# Reading a Helical Minibinder Against a UrcA Family Protein

## The target and its site

The target is a UrcA family protein from Alphaproteobacteria; the sequence shown may be just one domain of it. The binder is an 80-residue minibinder built from four helices. No binding was measured for anything described here: the structures and the effects of every replacement are computed predictions.

Target sequence: MFRTLLASVAAVGFAGSAFAGTVFTAELESPVTKAEKIVAAKVLWNCEDTTCTAEMSRKTATVRTCKKVVKKIGKVSEFASASGALSAEELEVCNEAAK

Starting binder sequence: SPDYLSEEQDRRLMREIRRIAREVRARGLGADVQAARVFNRMNDAGLTDRQAINFLRRHYDFFSPEVQEILDQYIDYLLQ

Backbone model:
């Protein structure tokens, strides 16, 4: 009964949100020791084990963004969004910024 | 000063940030989601690092203690 009303309210709320971003995923070569929140590339990354995720307003994963991330969190084996992943060659260039 | 937003830019950005806070509260989302969306709006607004630091410091008391902890991390990142 009331669940139908909640679904209607939720739908209106979702339609009104202009602020949700695109999820980016970075797979780390080495896992974090505990779940942590790290600021990199001017966004907030949530990291657990080998997987870090962030919400960004841009849609496309780029080498430039990847470099900013690896400077903070270390080398990655994958850097991607729903629009696509960096190639192996792009990852190699990105990981040069990790030190 | 190039380190600060104009009054109009500041008001426009704070209007968006207040809307983010209301939507996060309405949807039961956490401080990490609120901070992430604030950072994304600041990035979209084209703030320089100094403008971002000064903006967050100016409006710091608007945010909850949980969000403030994340803002401190962000400011530290920009100061590196």
């Amino acid at each position: 009964m009331f669940r139908t009303l909640l679904a209607s309210v939720a739908a209106v709320g979702f339609a009104g949100s202009a602020f949700a971003g695109t999820v980016f995923t970075a797979e780390l070569e080495s896992p974090v020791t505990k779940a942590e929140k790290i600021v990199a590339a001017k966004v907030l990354w949530n990291c657990e084990d080998t997987t870090c995720t962030a919400e960004m307003s841009r849609k496309t994963a780029t080498v430039r963004t990847c470099k900013k991330v690896v400077k903070k969190i270390g080398k990655v084996s994958e850097f991607a969004s729903a629009s696509g992943a960096l190639s192996a060659e792009e990852l190699e260039v990105c990981n040069e910024a990790a030190k | 000063s190039p380190d600060y937003l104009s009054e109009e830019q500041d008001r426009r950005l704070m209007r968006e940030i207040r809307r983010i806070a209301r939507e996060v509260r309405a949807r039961g989302l956490g401080a990490d989601v609120q901070a992430a969306r604030v950072f994304n709006r600041m990035n979209d607004a084209g703030l320089t690092d100094r403008q971002a630091i000064n903006f967050l410091r100016r409006h710091y008391d608007f945010f909850s203690p949980e969000v403030q902890e994340i803002l401190d991390q962000y400011i530290d990142y920009l100061l590196q």

The target's site has three parts. One is a loop from A15 to A20, where F19 offers an aromatic surface. The second is a run of strand and loop from K37 to N46, mixing greasy residues (V39, V43, L44) with lysines (K37, K42). The third is a short stretch, E55 to S57, with K72 on a nearby helix.

In the starting model, binder helix 1 and helix 2 cover the A15–A20 loop, helix 2 also reaches E55 to S57, and helix 4 lies over V39 to L44. Each trial changes the parent sequence, meaning the best design so far. A trial predicted to do better becomes the new parent; otherwise the parent stays.

## Helix 1 over F19, helix 4 over the strand

Trial 1 makes the replacement R19->Q on helix 1. It is predicted to improve binding, so Q19 enters the parent sequence. R19 packs against the target's F19, and Q19 does the same. The listed contact is therefore unchanged and doesn't explain the gain; losing a positive charge may matter, but that is only an inference.

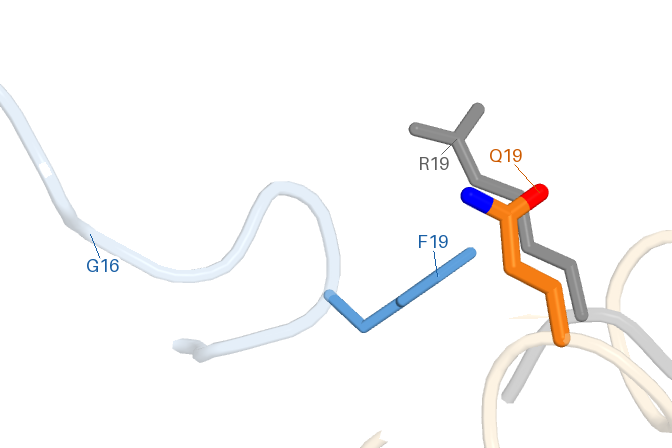
The R19->Q replacement near target residues G16 and F19, with the old side chain gray, the new one orange and the target's residues blue. Dashes in these pictures mark polar contacts in a single prediction; only those that persist from model to model count as bonds in the text.

Trial 2 makes the replacement Y74->W on helix 4, and is predicted to impair binding by a large margin. In the parent, Y74 packs against the target's V39 and K42 and hydrogen-bonds to the backbone of K42. With W74 the model reaches no trustworthy placement, so no new contacts can be read. Tryptophan is aromatic too, but it is bulkier and lacks tyrosine's hydroxyl, which probably costs it here.

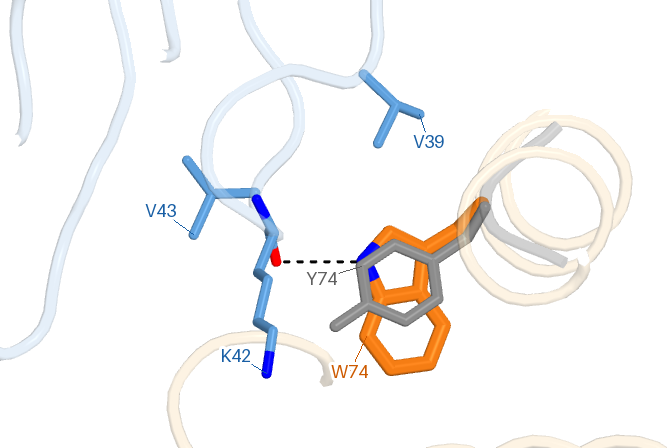
The Y74->W replacement beside target residues V39, K42 and V43.

## Helix 2 between the loop and the strand

Trial 3 combines R27->Q on helix 1 with N40->L and R41->A on helix 2. Together they are predicted to impair binding. N40 hydrogen-bonds to the backbone of the target's E55 and packs on M56; L40 packs on F19, E55 and M56 but has no such bond. R41 packs on F19, while A41 makes no steady contact. R27 has only a slight touch on the target, as does Q27. Leucine's nonpolar side chain can't replace the hydrogen bond, a likely part of the loss, though the three effects can't be separated.

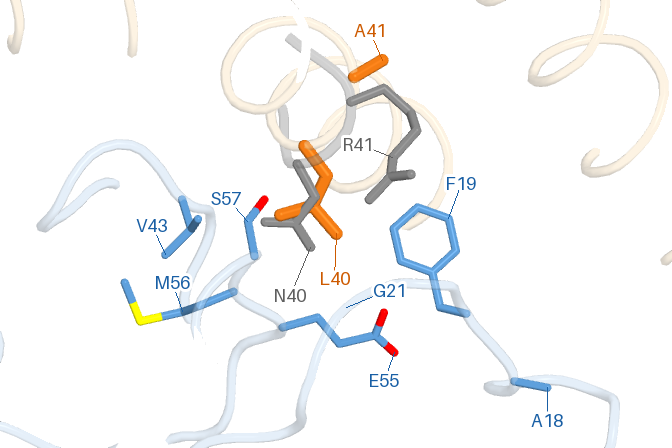
N40->L and R41->A near target residues A18, F19, G21, V43, E55, M56 and S57.

Trial 4 tests R41->N alone, and the prediction is a large impairment of binding. R41's packing on the target's F19 disappears, and the neighboring R37 no longer packs on A20. Asparagine is shorter and uncharged, so it probably can't cover F19 as arginine does.

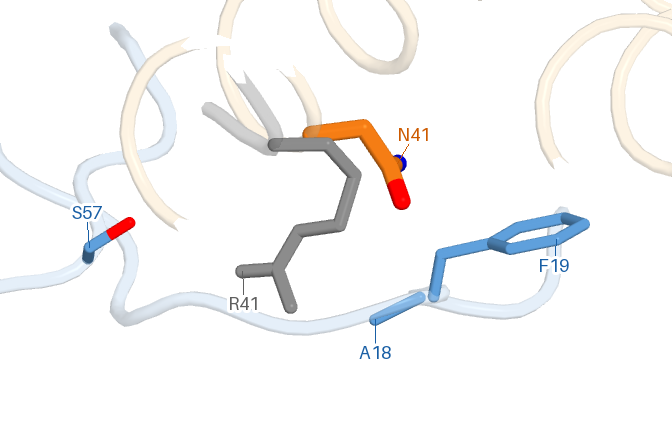
The R41->N replacement near target residues A18, F19 and S57.

Trial 5 makes the replacement A36->G, also on helix 2. Binding is again predicted to be much impaired. A36 only grazes the target's L44, so little direct contact is at stake, and the G36 model has no reliable pose to compare. Glycine makes helices more flexible, so the harm may lie in the binder's own shape.

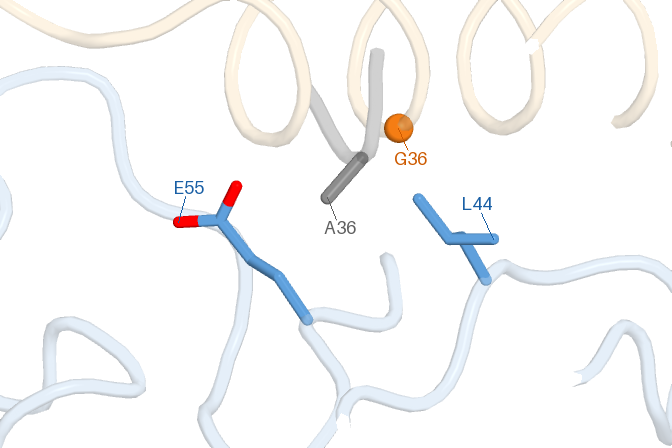
The A36->G replacement near target residues L44 and E55.

## Helix 4, and helix 1 beside S17

Trial 6 combines D32->G on helix 2 with Q73->M and Y77->L on helix 4. The set is predicted to impair binding severely. In the parent, D32 packs on the target's K37; Q73 packs on V39 and hydrogen-bonds to the backbone of K37 and V39; Y77 packs on V39, A40, K42 and K72 and hydrogen-bonds to the backbone of A41. The variant has no dependable pose. All three replacements remove polar groups that the parent uses, a plausible reason for the loss, but the blame can't be divided.

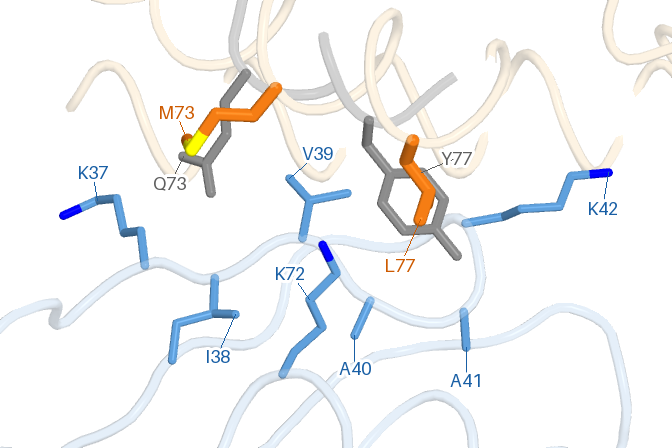
Y77->L and Q73->M near target residues K37 to K42 and K72.

Trial 7 makes the replacement R27->S on helix 1, and is predicted to impair binding strongly. R27 touches the target's G16 and S17 only lightly, S27 has no steady contact, and R37 again loses its packing on A20. Serine is much shorter and carries no charge, yet such light contacts don't fully account for so large a drop.

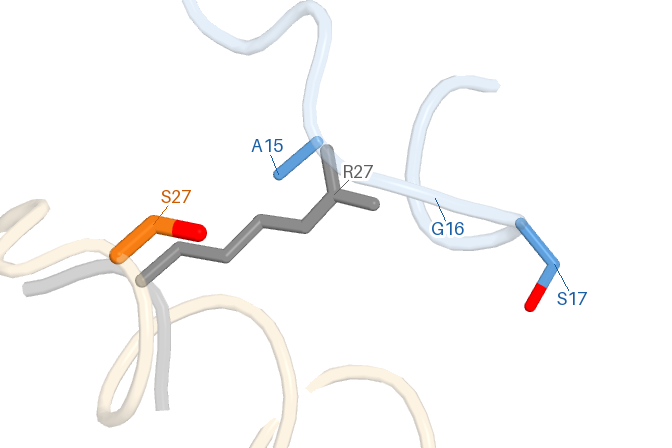
The R27->S replacement near target residues A15, G16 and S17.

Trial 8 combines I17->V on helix 1, G46->R in a loop and Q73->L on helix 4. It is predicted to improve binding, and all three replacements join the parent sequence. Neither position 17 nor position 46 touches the target steadily, before or after. Q73 gives up its backbone hydrogen bonds and its packing on V39, while L73 packs on K37. Elsewhere, D32 trades packing on K37 for a hydrogen bond to N46, I70 gains packing on K37, and Y77 loses K72. Leucine may suit the nonpolar part of K37's side chain, but the gain belongs to the set, not to any one member.

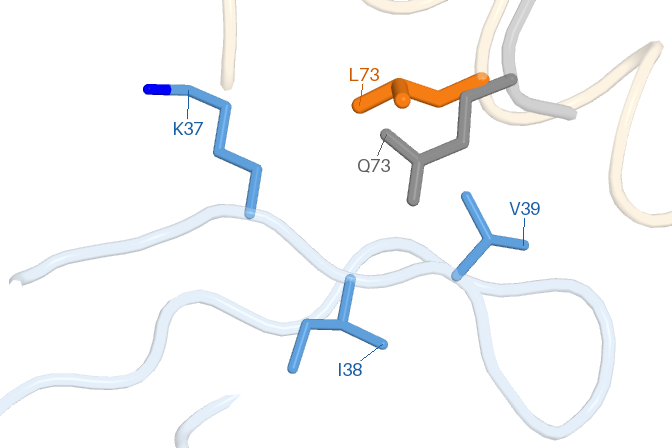
The Q73->L replacement near target residues K37, I38 and V39.

## The middle of helix 2

Trial 9 combines E16->D on helix 1 with R37->W and F39->W on helix 2. A large impairment of binding is predicted. In the parent, E16 packs on the target's F19; R37 packs on F19, A20 and E55 and forms a salt bridge with E55; F39 packs on L44. D16 contacts nothing steadily, W37 packs on F14 and F19, and W39 hydrogen-bonds to the backbone of K42. The binder also shifts on the target, and N40, R41 and N43 lose contacts. Tryptophan has no charge to pair with E55, which probably contributes.

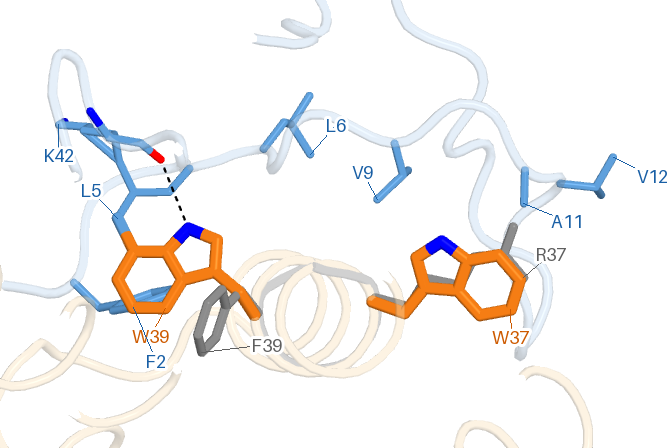
R37->W and F39->W near target residues F2, L5, L6, V9, A11, V12 and K42, with the old binder laid onto the new pose.

Trial 10 tests N40->H alone, and it too is predicted to impair binding greatly. N40's hydrogen bond to the backbone of the target's E55 and its packing on M56 both vanish, and H40 has no steady contact. The pose moves: E16, Q19 and I20 all leave F19, while F39 gains packing on K42 and Q80 a hydrogen bond to K72. Histidine is polar but bulkier, and may not fit where asparagine does.

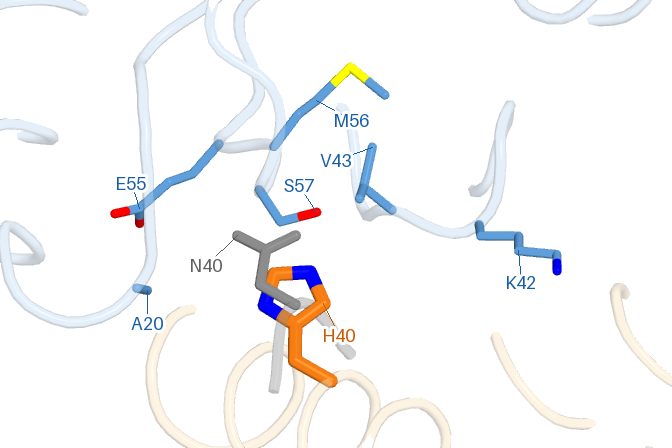
The N40->H replacement near target residues A20, K42, V43, E55, M56 and S57.

## E23 and R27 on helix 1

Trial 11 makes the replacement E23->D. Predicted binding is about the same, so the parent sequence keeps E23. Both side chains hydrogen-bond to the target's S17, and D23 also packs on F19. R27, R41 and Y77 each gain a contact, while E16 loses its packing on F19. Aspartate keeps the acidic group, which probably explains why so little changes.

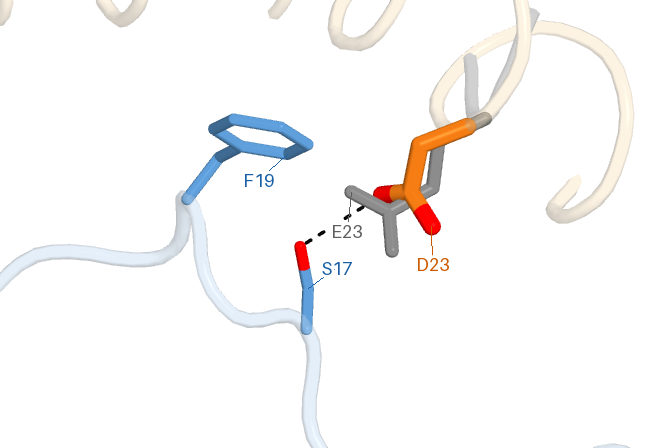
The E23->D replacement near target residues S17 and F19.

Trial 12 combines E23->I and R27->L with L78->R on helix 4. It is predicted to impair binding by a wide margin. The parent's E23 hydrogen-bonds to S17, R27 hydrogen-bonds to the backbone of A15, and L78 merely brushes K42. No reliable pose emerges for the variant. Isoleucine and leucine can't make those hydrogen bonds, and R78 brings positive charge near K42; either could hurt, and the trial doesn't say which does.

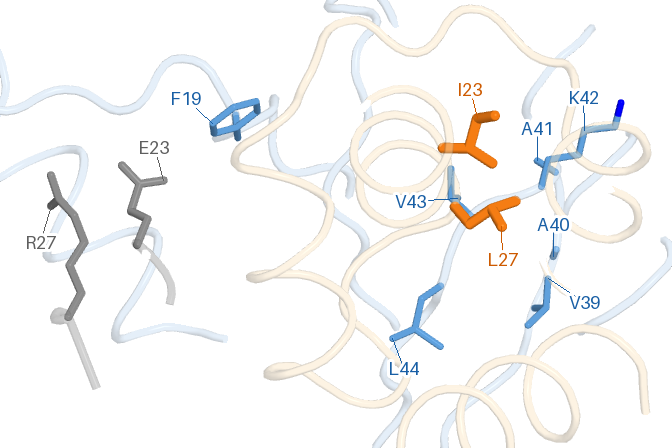
E23->I and R27->L near target residues F19 and V39 to L44, with the variant laid onto the earlier design's pose.

## From helix 2 across to helix 4

Trial 13 combines D32->V, A36->P and N40->I, all on helix 2. Binding is predicted to be far weaker. D32's hydrogen bond to the target's N46 gives way to packing on K37, P36 packs on L44, and I40 packs on M56 and S57 without N40's bond to the backbone of E55. F39 also loses L44, and D44 its bond to S57, though Q80 gains one to K72. Proline tends to disrupt the middle of a helix, so it is a suspect, but not an isolated one.

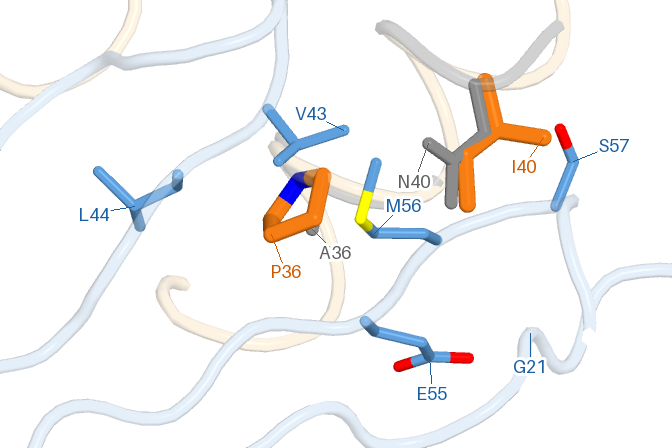
N40->I and A36->P near target residues G21, V43, L44, E55, M56 and S57.

Trial 14 combines G30->E in a loop with Y74->N and L78->Q on helix 4. The outcome is a large predicted impairment of binding. E30 gains a salt bridge with the target's K72, and N74 hydrogen-bonds to the backbone of K42 and L44 while packing on V43 and L44. Q78 has no steady contact. These contacts look respectable, but they belong to a different pose. Asparagine has no aromatic ring to cover V39 and K42, a possible reason the old arrangement is lost.

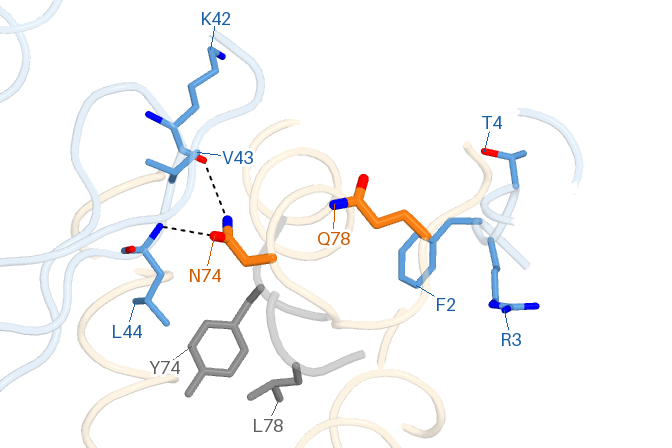
Y74->N and L78->Q near target residues F2, R3, T4, K42, V43 and L44, with the old binder laid onto the new pose.

Trial 15 combines G28->D in a loop with Y74->M and Y77->W on helix 4, and is predicted to impair binding badly. M74 packs on the target's L44 but loses Y74's contacts with V39 and K42, including the backbone hydrogen bond. W77 still packs on V39 and K42 but lacks Y77's packing on A40 and its hydrogen bonds to the backbone of A41 and K42. Position 28 has no steady contact either way. Both tyrosines lose their hydroxyls, which likely matters.

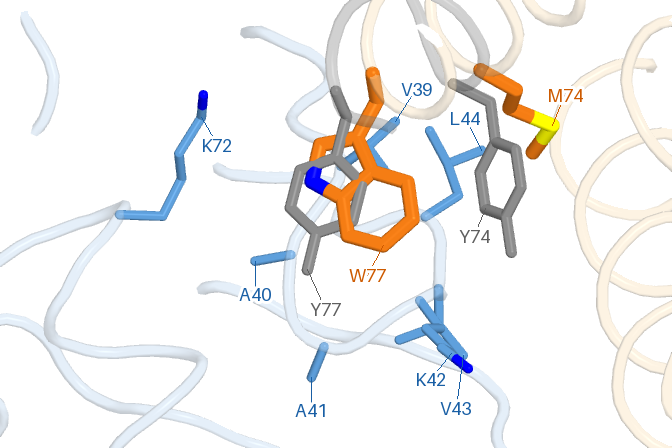
Y77->W and Y74->M near target residues V39 to L44 and K72.

## Helix 2 from R37 to R41

Trial 16 combines E16->D on helix 1 with R37->K and R41->E on helix 2. The set is predicted to impair binding. K37 keeps the salt bridge with the target's E55, packs on F14 and F19, and hydrogen-bonds to the backbone of F19. D16 and E41, however, both lose their packing on F19, as does Q19; E23 and D32 lose their hydrogen bonds. Keeping the positive charge at position 37 may preserve the salt bridge, but it doesn't rescue the set.

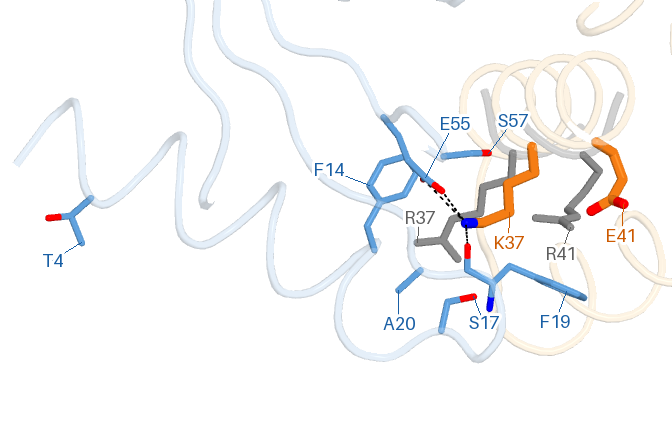
R37->K and R41->E near target residues T4, F14, S17, F19, A20, E55 and S57.

Trial 17 makes the replacement F39->N, and is predicted to impair binding by a large margin. F39 packs on the target's L44; N39 instead hydrogen-bonds to the backbone of K42. Y74 then moves its contacts from K42 to V43 and L44, and Y77 loses A40. Swapping a greasy ring for a small polar side chain probably suits L44 poorly.

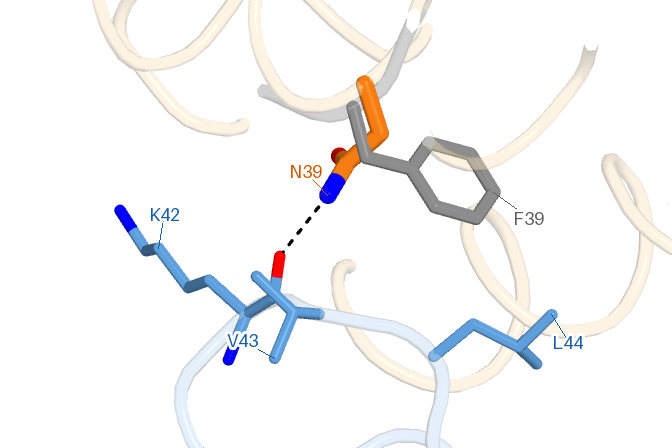
The F39->N replacement near target residues K42, V43 and L44.

## The final complex

The overall best is the parent sequence left by trial 8, carrying R19->Q, I17->V, G46->R and Q73->L. It is predicted to improve binding greatly over the starting design.

Final binder sequence: SPDYLSEEQDRRLMREVRQIAREVRARGLGADVQAARVFNRMNDARLTDRQAINFLRRHYDFFSPEVQEILDLYIDYLLQ

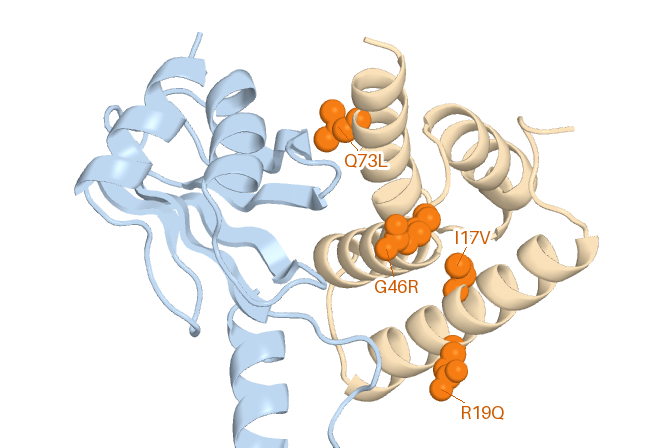
The whole final complex, with the target pale blue, the binder pale orange and the side chains that differ from the start shown as orange spheres.

## What this target wants from a binder

The predictions favor a polar and charged grip on the target's A15–A20 loop. Position 41 wants arginine: asparagine alone fails there, and alanine and glutamate fail in sets. Position 27 also favors arginine, with serine alone much worse. Position 23 wants an acid, and glutamate and aspartate serve about equally. At position 19, glutamine is favored over arginine.

On helix 2, N40 should stay, since every replacement tried loses its bond to the backbone of E55. F39 offers L44 a greasy ring, and asparagine is a poor substitute. A36 is best left as a small helix-friendly residue; glycine alone is costly, and proline appears only in a failing set. A positive charge at 37 pairs with E55, though that position is never tested alone.

Over the strand, Y74 and Y77 combine an aromatic face with hydrogen bonding. Tryptophan alone fails at 74; the evidence at 77 comes only from sets. Leucine at 73 belongs to a successful set, yet methionine there sits in a failing one, so its own value remains open. An acid at 32 looks worth keeping, with the same doubt.

Above all, avoid judging a replacement by its new contacts alone: several variants gain some and are still predicted to bind worse.